# Fitting a minibinder to a Mesoplasma Fur family regulator

How do you cover a surface where aromatic and aliphatic side chains sit beside a carboxylate and a polar loop? Burying the greasy parts is favorable, but each polar group that loses water needs a replacement partner. That is the problem at this site on a Fur family transcriptional regulator from Mesoplasma.

Target sequence: MKRHLTEEQQAAYDSIIQVLKDKGIKITKVRESIIEMLLMNEHATTSEIVKSLKDELDNVNTASVYNTLDLLLAEHIVSANTFNGKQICYEIVERNTIHFSCIKCDRVYHIRSDEIEEKSFKDLEKLGDSIGFKMDHFKIECHGTCQSCLLKEHKQERKGAKA

Starting 75-residue minibinder: SSKLERMFEIAYNYMKERGFAEGDIDYLKFMYEKLSKLYEKGSGEERRELEKKFKRFSLRAANNPEVKRELREVN

Computed backbone of the complex, before any changes:
Amino acid sequence: MKRHLTEEQQAAYDSIIQVLKDKGIKITKVRESIIEMLLMNEHATTSEIVKSLKDELDNVNTASVYNTLDLLLAEHIVSANTFNGKQICYEIVERNTIHFSCIKCDRVYHIRSDEIEEKSFKDLEKLGDSIGFKMDHFKIECHGTCQSCLLKEHKQERKGAKA
Amino acid sequence: SSKLERMFEIAYNYMKERGFAEGDIDYLKFMYEKLSKLYEKGSGEERRELEKKFKRFSLRAANNPEVKRELREVN
């Protein structure tokens, strides 16, 4: 593999591989490449994943890509979203990361906060305990309007808006 | 089953209307066809596993609250 992972990405890769091995999941070249690709990119569609793997590997089976993504989803290593409403996007689950999604332009911002994650886990764990629910993990998604879109709304609301 | 067919129709029509990539639409069709066969002659375990995948994929593709609700109500 000629890909260059940063030290942080390599640590995440090694951790993910160990989780899969601990669960008895076979580590194939396709599975390694998908994990590397997702670590190097903020998110990817299935089409982007297949294209990237075909550039690197011979005889990539589209079904094996979907099977791998389903497996990674089931293990909570990967999450899926359709922020633009037209494509399923996959990304590595990053602990302590909050997603801010703009409902106007569909842009997604990622903000990391270990403090919010720790406080939220404790509060949510208490709520889960009250109904006998054992919480393993959670994620936070916020929906609203980004600064760029707010500025556009302000311009359109000005008196004498151009036609 | 009629439930499987209904779920497929909802997800398929949504994805076609929204212009999803053919690879995603083809994968939905693949799962639907395989599930149809498993309902007739397949093992219960393989059928249940594929049914979970089909439902999860359909819900992931339908990023529309009302379509998601419709898919969930079929079940």
């Amino acid at each position: 593999m000629k890909r260059h992972l940063t030290e942080e990405q390599q640590a995440a890769y090694d951790s993910i591989i160990q989780v899969l091995k601990d669960k008895g999941i076979k580590i194939t070249k396709v599975r390694e490449s998908i994990i590397e690709m997702l670590l190097m990119n903020e998110h990817a569609t299935t089409s982007e994943i297949v294209k990237s793997l075909k550039d690197e590997l011979d005889n990539v089976n589209t079904a094996s890509v979907y099977n791998t993504l389903d497996l990674l989803l089931a293990e909570h290593i990967v999450s899926a979203n359709t922020f633009n409403g037209k494509q399923i996007c996959y990304e590595i689950v990053e602990r302590n990361t909050i997603h801010f999604s703009c409902i106007k332009c569909d842009r997604v911002y990622h903000i990391r906060s270990d403090e919010i994650e720790e406080k939220s886990f404790k509060d949510l764990e208490k709520l889960g305990d009250s109904i006998g629910f054992k919480m393993d993990h959670f994620k936070i998604e916020c929906h609203g309007t980004c600064q760029s879109c707010l500025l556009k709304e302000h311009k359109q609301e000005r008196k004498g808006a151009k036609a | 089953s009629s439930k499987l067919e209904r779920m497929f129709e909802i997800a398929y029509n949504y994805m076609k209307e929204r212009g999803f990539a053919e690879g995603d639409i083809d994968y939905l069709k693949f799962m639907y066809e395989k599930l149809s066969k498993l309902y007739e002659k397949g093992s219960g375990e393989e059928r249940r596993e594929l049914e979970k995948k089909f439902k999860r994929f359909s819900l992931r593709a339908a990023n529309n609250p009302e379509v998601k609700r419709e898919l969930r109500e079929v079940n």

All structures and binding outcomes here are computed predictions, and none comes from an experiment. Each trial modifies the baseline, meaning the best design so far.

## Trial 1: Y27H

Binder Tyr27, in helix 2, rests against target Tyr66 and hydrogen-bonds to target Asp70. The binder with Y27H is predicted to be a far stronger hit than the starting design and becomes the baseline.

Histidine keeps both contacts, while binder Ala21 and Asp24 gain hydrogen bonds to the target backbone at Lys86 and Ile88, respectively. The smaller polar ring may let its neighbors settle against that loop.

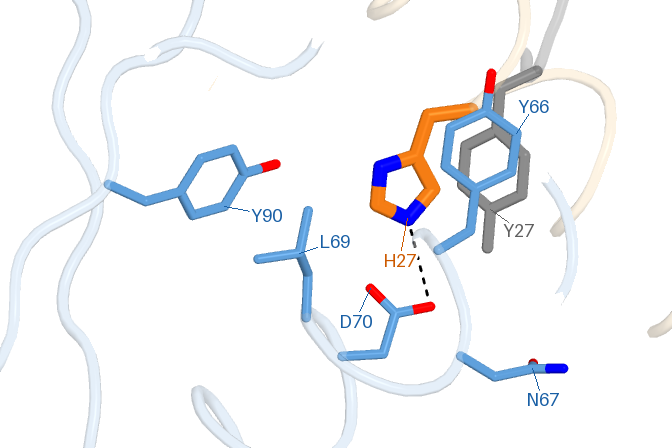
Y27H near target Tyr66 and Asp70, with the old side chain gray, the new one orange and target residues blue. Each close-up shows one of several predicted models, with close polar atoms joined by dashes; the discussion ignores those that don't recur across predictions.

## Trial 2: D26Y

Binder Asp26, in helix 2, only grazes target Tyr66. When D26Y is introduced, the predicted complex is far weaker.

No reliable bound arrangement emerges, so contacts cannot tell us whether added bulk or lost charge is responsible.

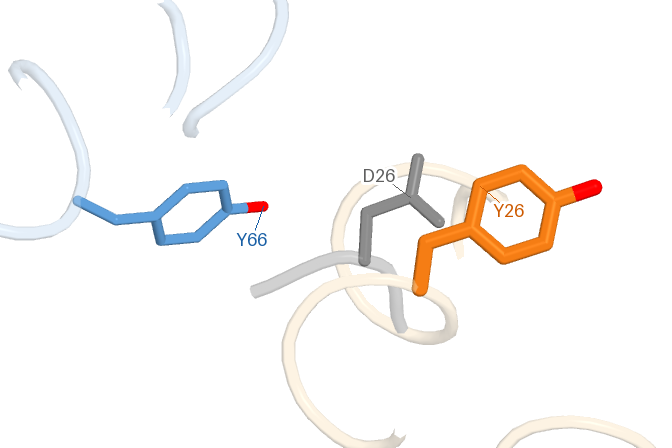
D26Y beside target Tyr66.

## Trial 3: H27L

Binder His27 lies against target Tyr66 and hydrogen-bonds to Asp70. Given H27L, the binder is expected to bind far worse.

Its placement becomes uncertain. Tyrosine and histidine both offer a flat ring and a hydrogen-bond donor, so leucine probably suffers from having neither.

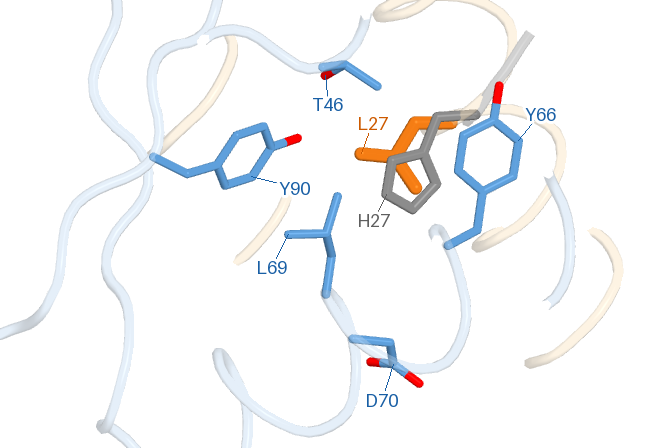
H27L with target Tyr66, Asp70 and Tyr90.

## Trial 4: G19Q

Gly19, in the binder's first loop, brushes target Lys86. There is reason to expect that G19Q weakens binding.

Glutamine adds no real contact, while binder His27 loses its bond to target Asp70 and binder Phe30 leaves target Ala63 and Tyr66. The turn may need backbone angles that glycine adopts most easily.

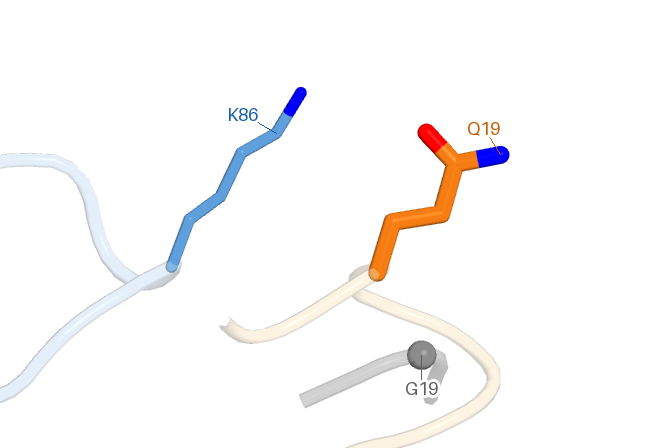
G19Q near target Lys86.

## Trial 5: G19V/F20M

Binder Gly19 hardly meets the target, whereas its neighbor Phe20 covers target Thr82, Gly85, Lys86 and Gln87. G19V/F20M gives a weaker predicted hit than the baseline.

Valine stays peripheral, and methionine packs only against target Lys86. Losing glycine could again be costly, though the swaps are not separated here.

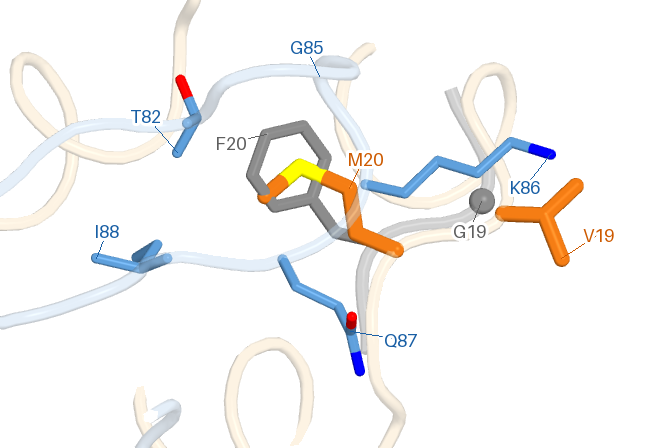
G19V/F20M against target Thr82 and Gly85 through Ile88.

## Trial 6: R18T

Binder Arg18, in helix 1, hydrogen-bonds to the backbone of target Gly85. With R18T, the modelled complex is weaker.

Threonine only skims target Gly85 and Lys86, probably for lack of reach. The binder's helix 2 also loses hydrogen bonds to target Thr46 and Asp70, so the cost may not be purely local.

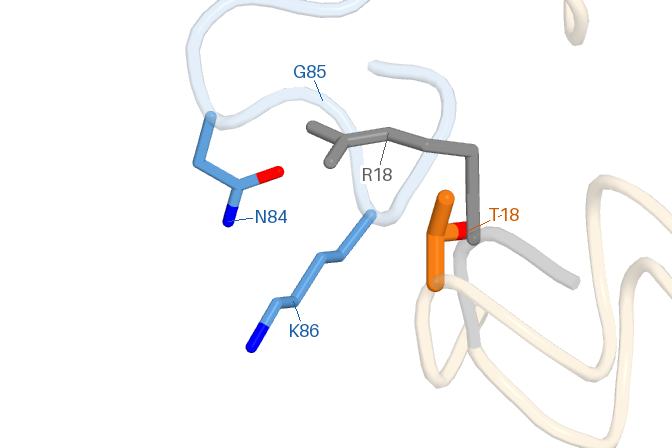
R18T beside target Gly85 and Lys86.

## Trial 7: R60Q/A61E

In binder helix 3, Arg60 lies on target Leu73 and Ala80, while binder Ala61 lightly touches target Thr82 and Ile88. If given R60Q/A61E, the binder is predicted to bind far worse.

There is no dependable structure to inspect. A carboxylate near target Ile88 could be expensive to bury, but neither swap can be blamed alone.

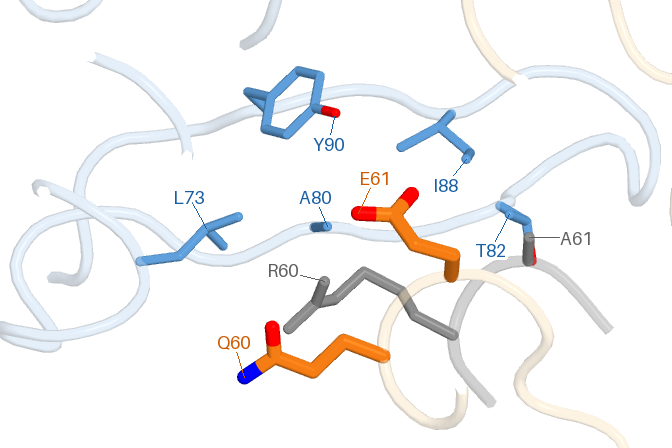
R60Q/A61E facing target Leu73, Ala80, Thr82 and Ile88.

## Trial 8: F20Y/N63G

Binder Phe20 covers the target loop, and Asn63, following binder helix 3, brushes target Thr82 and Gly85. F20Y/N63G is expected to make binding much weaker.

Tyrosine packs against the loop and adds a hydrogen bond to the target Gly85 backbone, yet binder Phe57 loses target Ile88. Glycine barely reaches target Thr82. The hydroxyl may shift the fit, or glycine may loosen the binder.

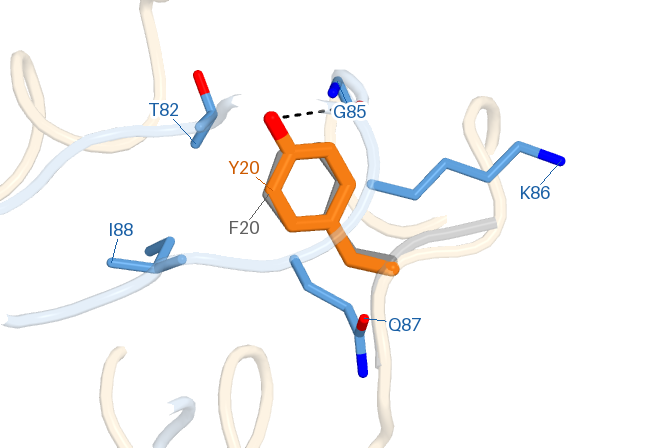
F20Y with target Thr82, Gly85, Lys86 and Ile88.

## Trial 9: A21L

Binder loop residue Ala21 makes a backbone-to-backbone hydrogen bond with target Lys86. The A21L binder is a far weaker predicted hit.

Leucine rests on target Gln87, but the backbone bond disappears, as do helix 2 hydrogen bonds to target Thr46 and Asp70. Its bulk probably keeps the two backbones apart.

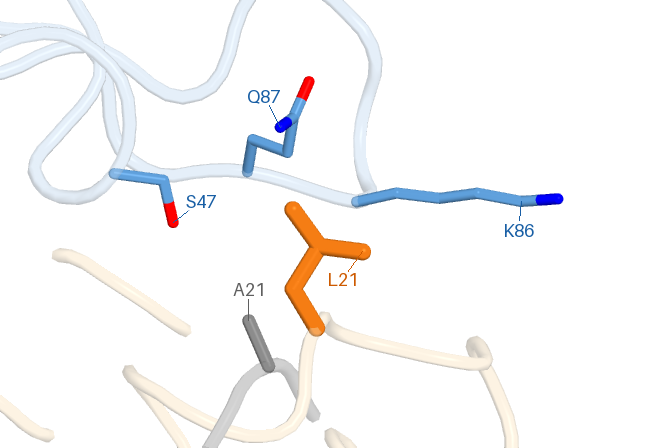
A21L near target Ser47, Lys86 and Gln87.

## Trial 10: R18D/N63T

Binder Arg18 bonds to the target Gly85 backbone, while binder Asn63 is at the fringe of target Thr82 and Gly85. When R18D/N63T is introduced, predicted binding is about the same, and the baseline stays.

Aspartate loses the bond, and threonine packs against target Thr82. The effects may cancel, which suggests that arginine's contribution is replaceable.

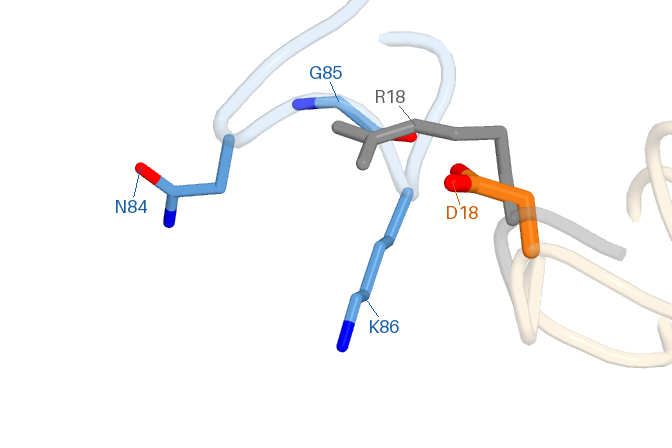
R18D beside target Asn84, Gly85 and Lys86.

## Trial 11: F20D

Binder Phe20 spreads across target Thr82 and Gly85 through Gln87. With F20D, the binder is expected to bind far worse.

Aspartate barely reaches target Lys86, and binder Ala21 loses its backbone bond there. A short, strongly hydrated side chain seems a poor substitute for a broad nonpolar one.

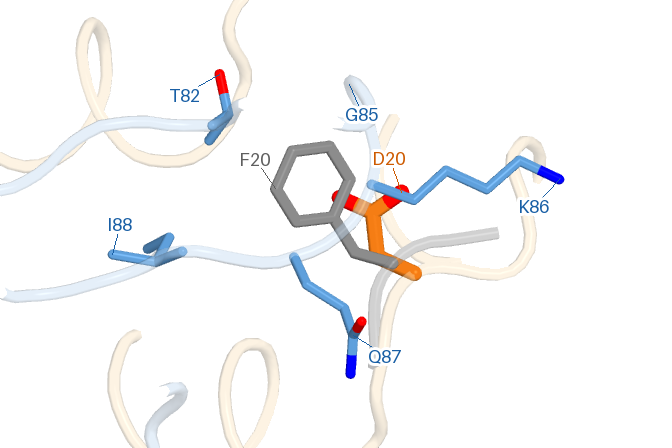
F20D opposite target Thr82 and Gly85 through Ile88.

## Trial 12: G23I

Binder Gly23, in helix 2, offers just a backbone hydrogen bond to target Tyr66. There is reason to expect that G23I strengthens binding, and it joins Y27H in the baseline.

Isoleucine keeps that bond and nestles against target Thr46, Val50 and Thr62. Binder Arg60 gains a salt bridge to target Asp70, although the bonds to the target backbone at Lys86 and Ile88 are lost. Added burial, and perhaps a steadier helix, appear to outweigh those losses.

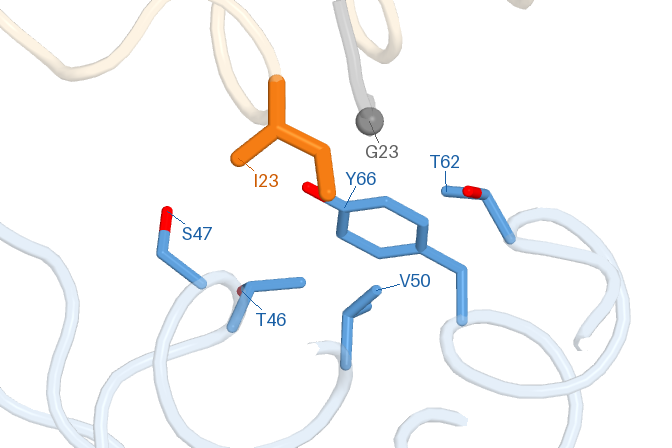
G23I among target Thr46, Val50, Thr62 and Tyr66.

## Trial 13: P65T

Binder Pro65, in helix 4, has no lasting target contact. The P65T binder is a comparable predicted hit and is not carried forward.

Threonine hydrogen-bonds to the backbone of target Ile103. Such a peripheral bond may do little more than replace one with water.

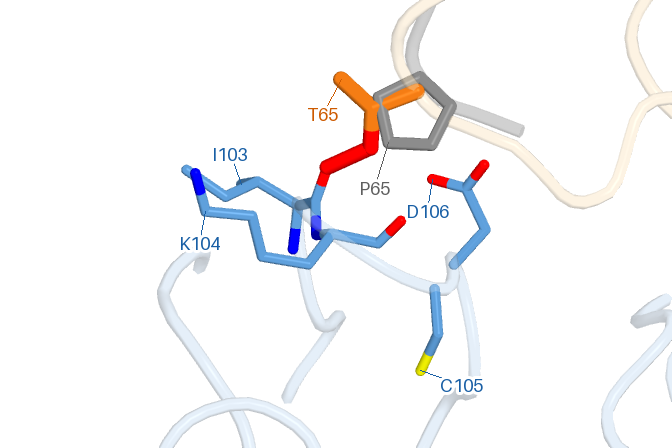
P65T near target Ile103 through Asp106.

## Trial 14: I23D/N63P

Binder Ile23 sits against target Thr46, Val50 and Thr62, while binder Asn63 touches target Thr82 and bonds to its backbone. With I23D/N63P, the computed complex is about as tight, so the baseline stands.

The binder shifts. Aspartate packs against target Thr46 and Ser47 and hydrogen-bonds to the latter, while proline scarcely meets target Thr82. Bonds to the target backbone at Lys86 and Ile88 return, so polar contacts may compensate for lost packing.

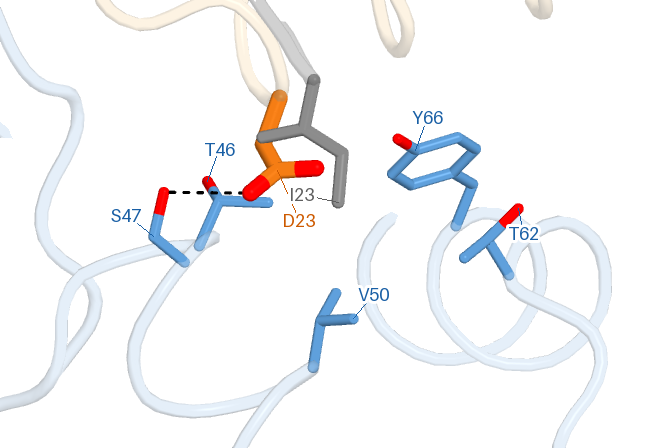
I23D with target Thr46, Ser47 and Tyr66.

## Trial 15: R60K

Binder Arg60 now forms a salt bridge with target Asp70, lies on Ala80 and bonds through its backbone to Thr82. Given R60K, the binder is predicted to bind worse.

Lysine keeps only the contact with target Ala80. Positive charge alone seems insufficient in this arrangement, perhaps because lysine lacks arginine's reach and hydrogen-bonding geometry.

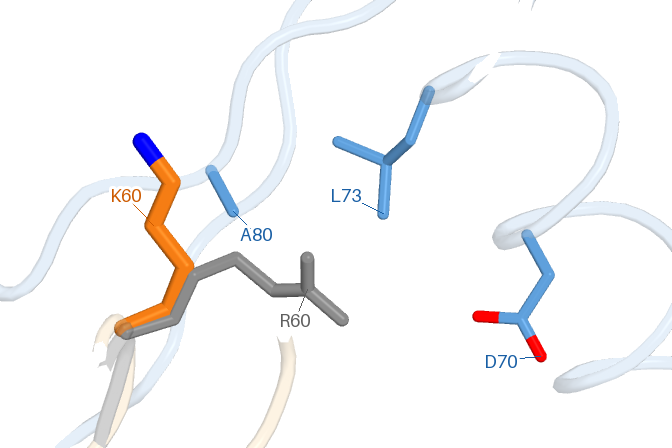
R60K facing target Asp70, Leu73 and Ala80.

## Trial 16: D24A

Binder Asp24, in helix 2, hydrogen-bonds to target Thr46 and Tyr66. Expect D24A to weaken binding greatly.

The variant cannot be placed with confidence. A methyl group cannot accept hydrogen bonds, so the swap probably removes a polar anchor.

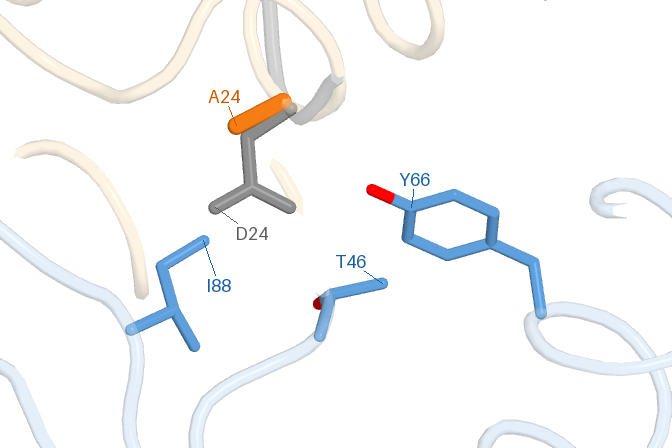
D24A, laid onto the earlier design's pose, with target Thr46, Tyr66 and Ile88.

## Trial 17: F20M/R60A

Binder Phe20 covers the target loop, and binder Arg60 engages target Asp70, Ala80 and Thr82. The binder with F20M/R60A is a stronger predicted hit and becomes the baseline.

Methionine lies against target Lys86 and Ile88, while alanine gives up the salt bridge and only brushes target Ala80 and Thr82. The binder moves, and the backbones of its Arg18 and Ala21 bond to target Lys86. Flexibility at one position and less bulk at the other may permit this reseating, but neither swap is tested alone.

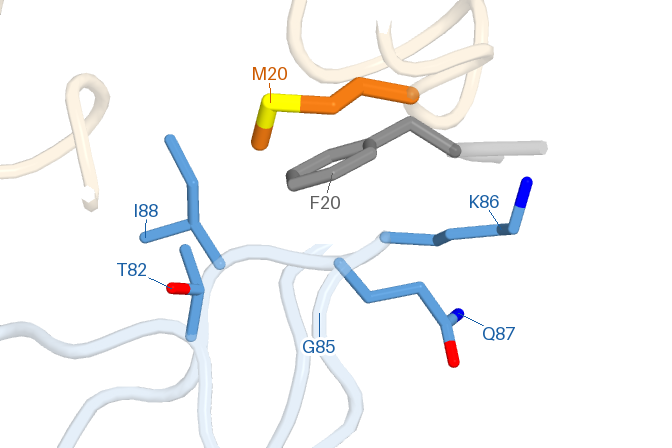
F20M against target Lys86 and Ile88.

## Trial 18: D26N/A61Y

Binder Asp26 grazes target Tyr66, and binder Ala61 now rests on target Ile88. When D26N/A61Y is introduced, the predicted complex is far weaker.

Asparagine makes no persistent contact. Tyrosine still meets target Ile88, but the binder shifts, losing hydrogen bonds from its Asp24 to the target Ile88 backbone and from its His27 to target Asp70. The ring may act as a wedge, though D26N could also contribute.

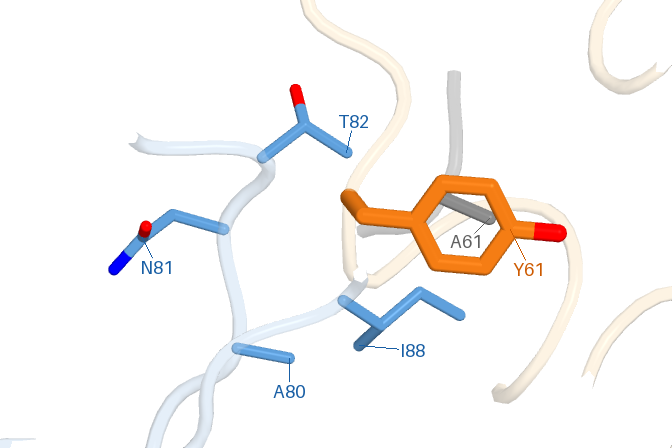
A61Y near target Ala80, Thr82 and Ile88.

## Trial 19: K52E/A62V

Neither binder Lys52, in helix 3, nor Ala62, in the following loop, consistently touches the target. Given K52E/A62V, the binder is expected to bind better, and both swaps are kept.

Glutamate stays off the interface, and valine just reaches target Thr82. Binder Met20 gains packing against target Thr82, and binder His27 against target Leu69, while some other contacts lapse. The new side chains' own contacts do not explain the gain, which may be indirect.

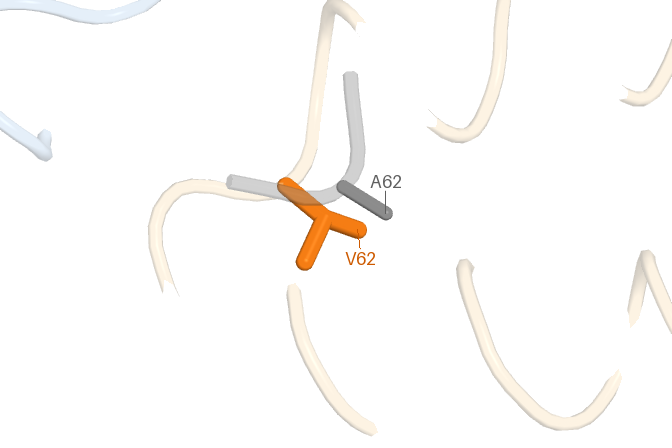
A62V, with no target residue close enough to be drawn.

## The resulting design

The best design overall carries F20M/G23I/Y27H/K52E/R60A/A62V and is predicted to bind far better than the start.

Final sequence: SSKLERMFEIAYNYMKERGMAEIDIDHLKFMYEKLSKLYEKGSGEERRELEEKFKRFSLAAVNNPEVKRELREVN

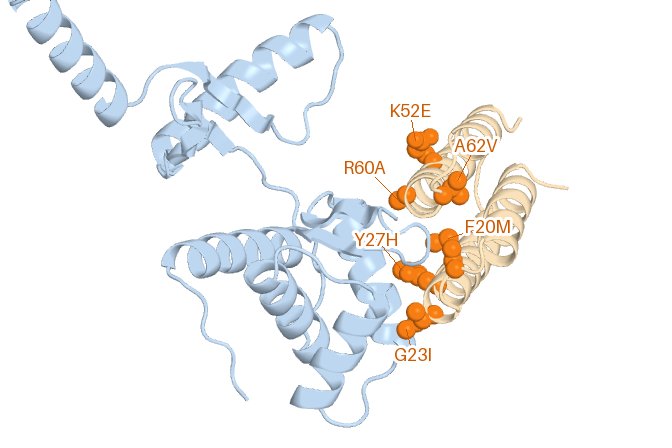
The final complex, with the target pale blue, the binder pale orange and side chains that differ from the start as orange spheres.

## What this target wants

The predictions favor polar anchors surrounded by packing on binder helix 2. Its His27 hydrogen-bonds to target Asp70 and Tyr90, and its Asp24 to target Thr46 and the Ile88 backbone. Binder Ile23 and Phe30 lie against target Tyr66, while binder Lys34 pairs with target Asp70. Isoleucine beats glycine at binder position 23, although aspartate is comparable alongside N63P.

In the binder's first loop, they favor glycine at 19, a sizable nonpolar residue at 20 and a small one at 21, whose backbone pairs with target Lys86. On helix 3, binder Phe57, Ala60 and Ala61 cover target Leu73, Ala80 and Ile88, with the alanine at 60 supported only together with Met20.

The predictions argue against nonpolar replacements for binder Asp24 or His27, aspartate at 20, and bulk at 21 or 26. Large or charged residues at 61 also look risky, though that evidence comes from paired swaps. Avoid trading the central hydrogen bonds for a new contact at the rim.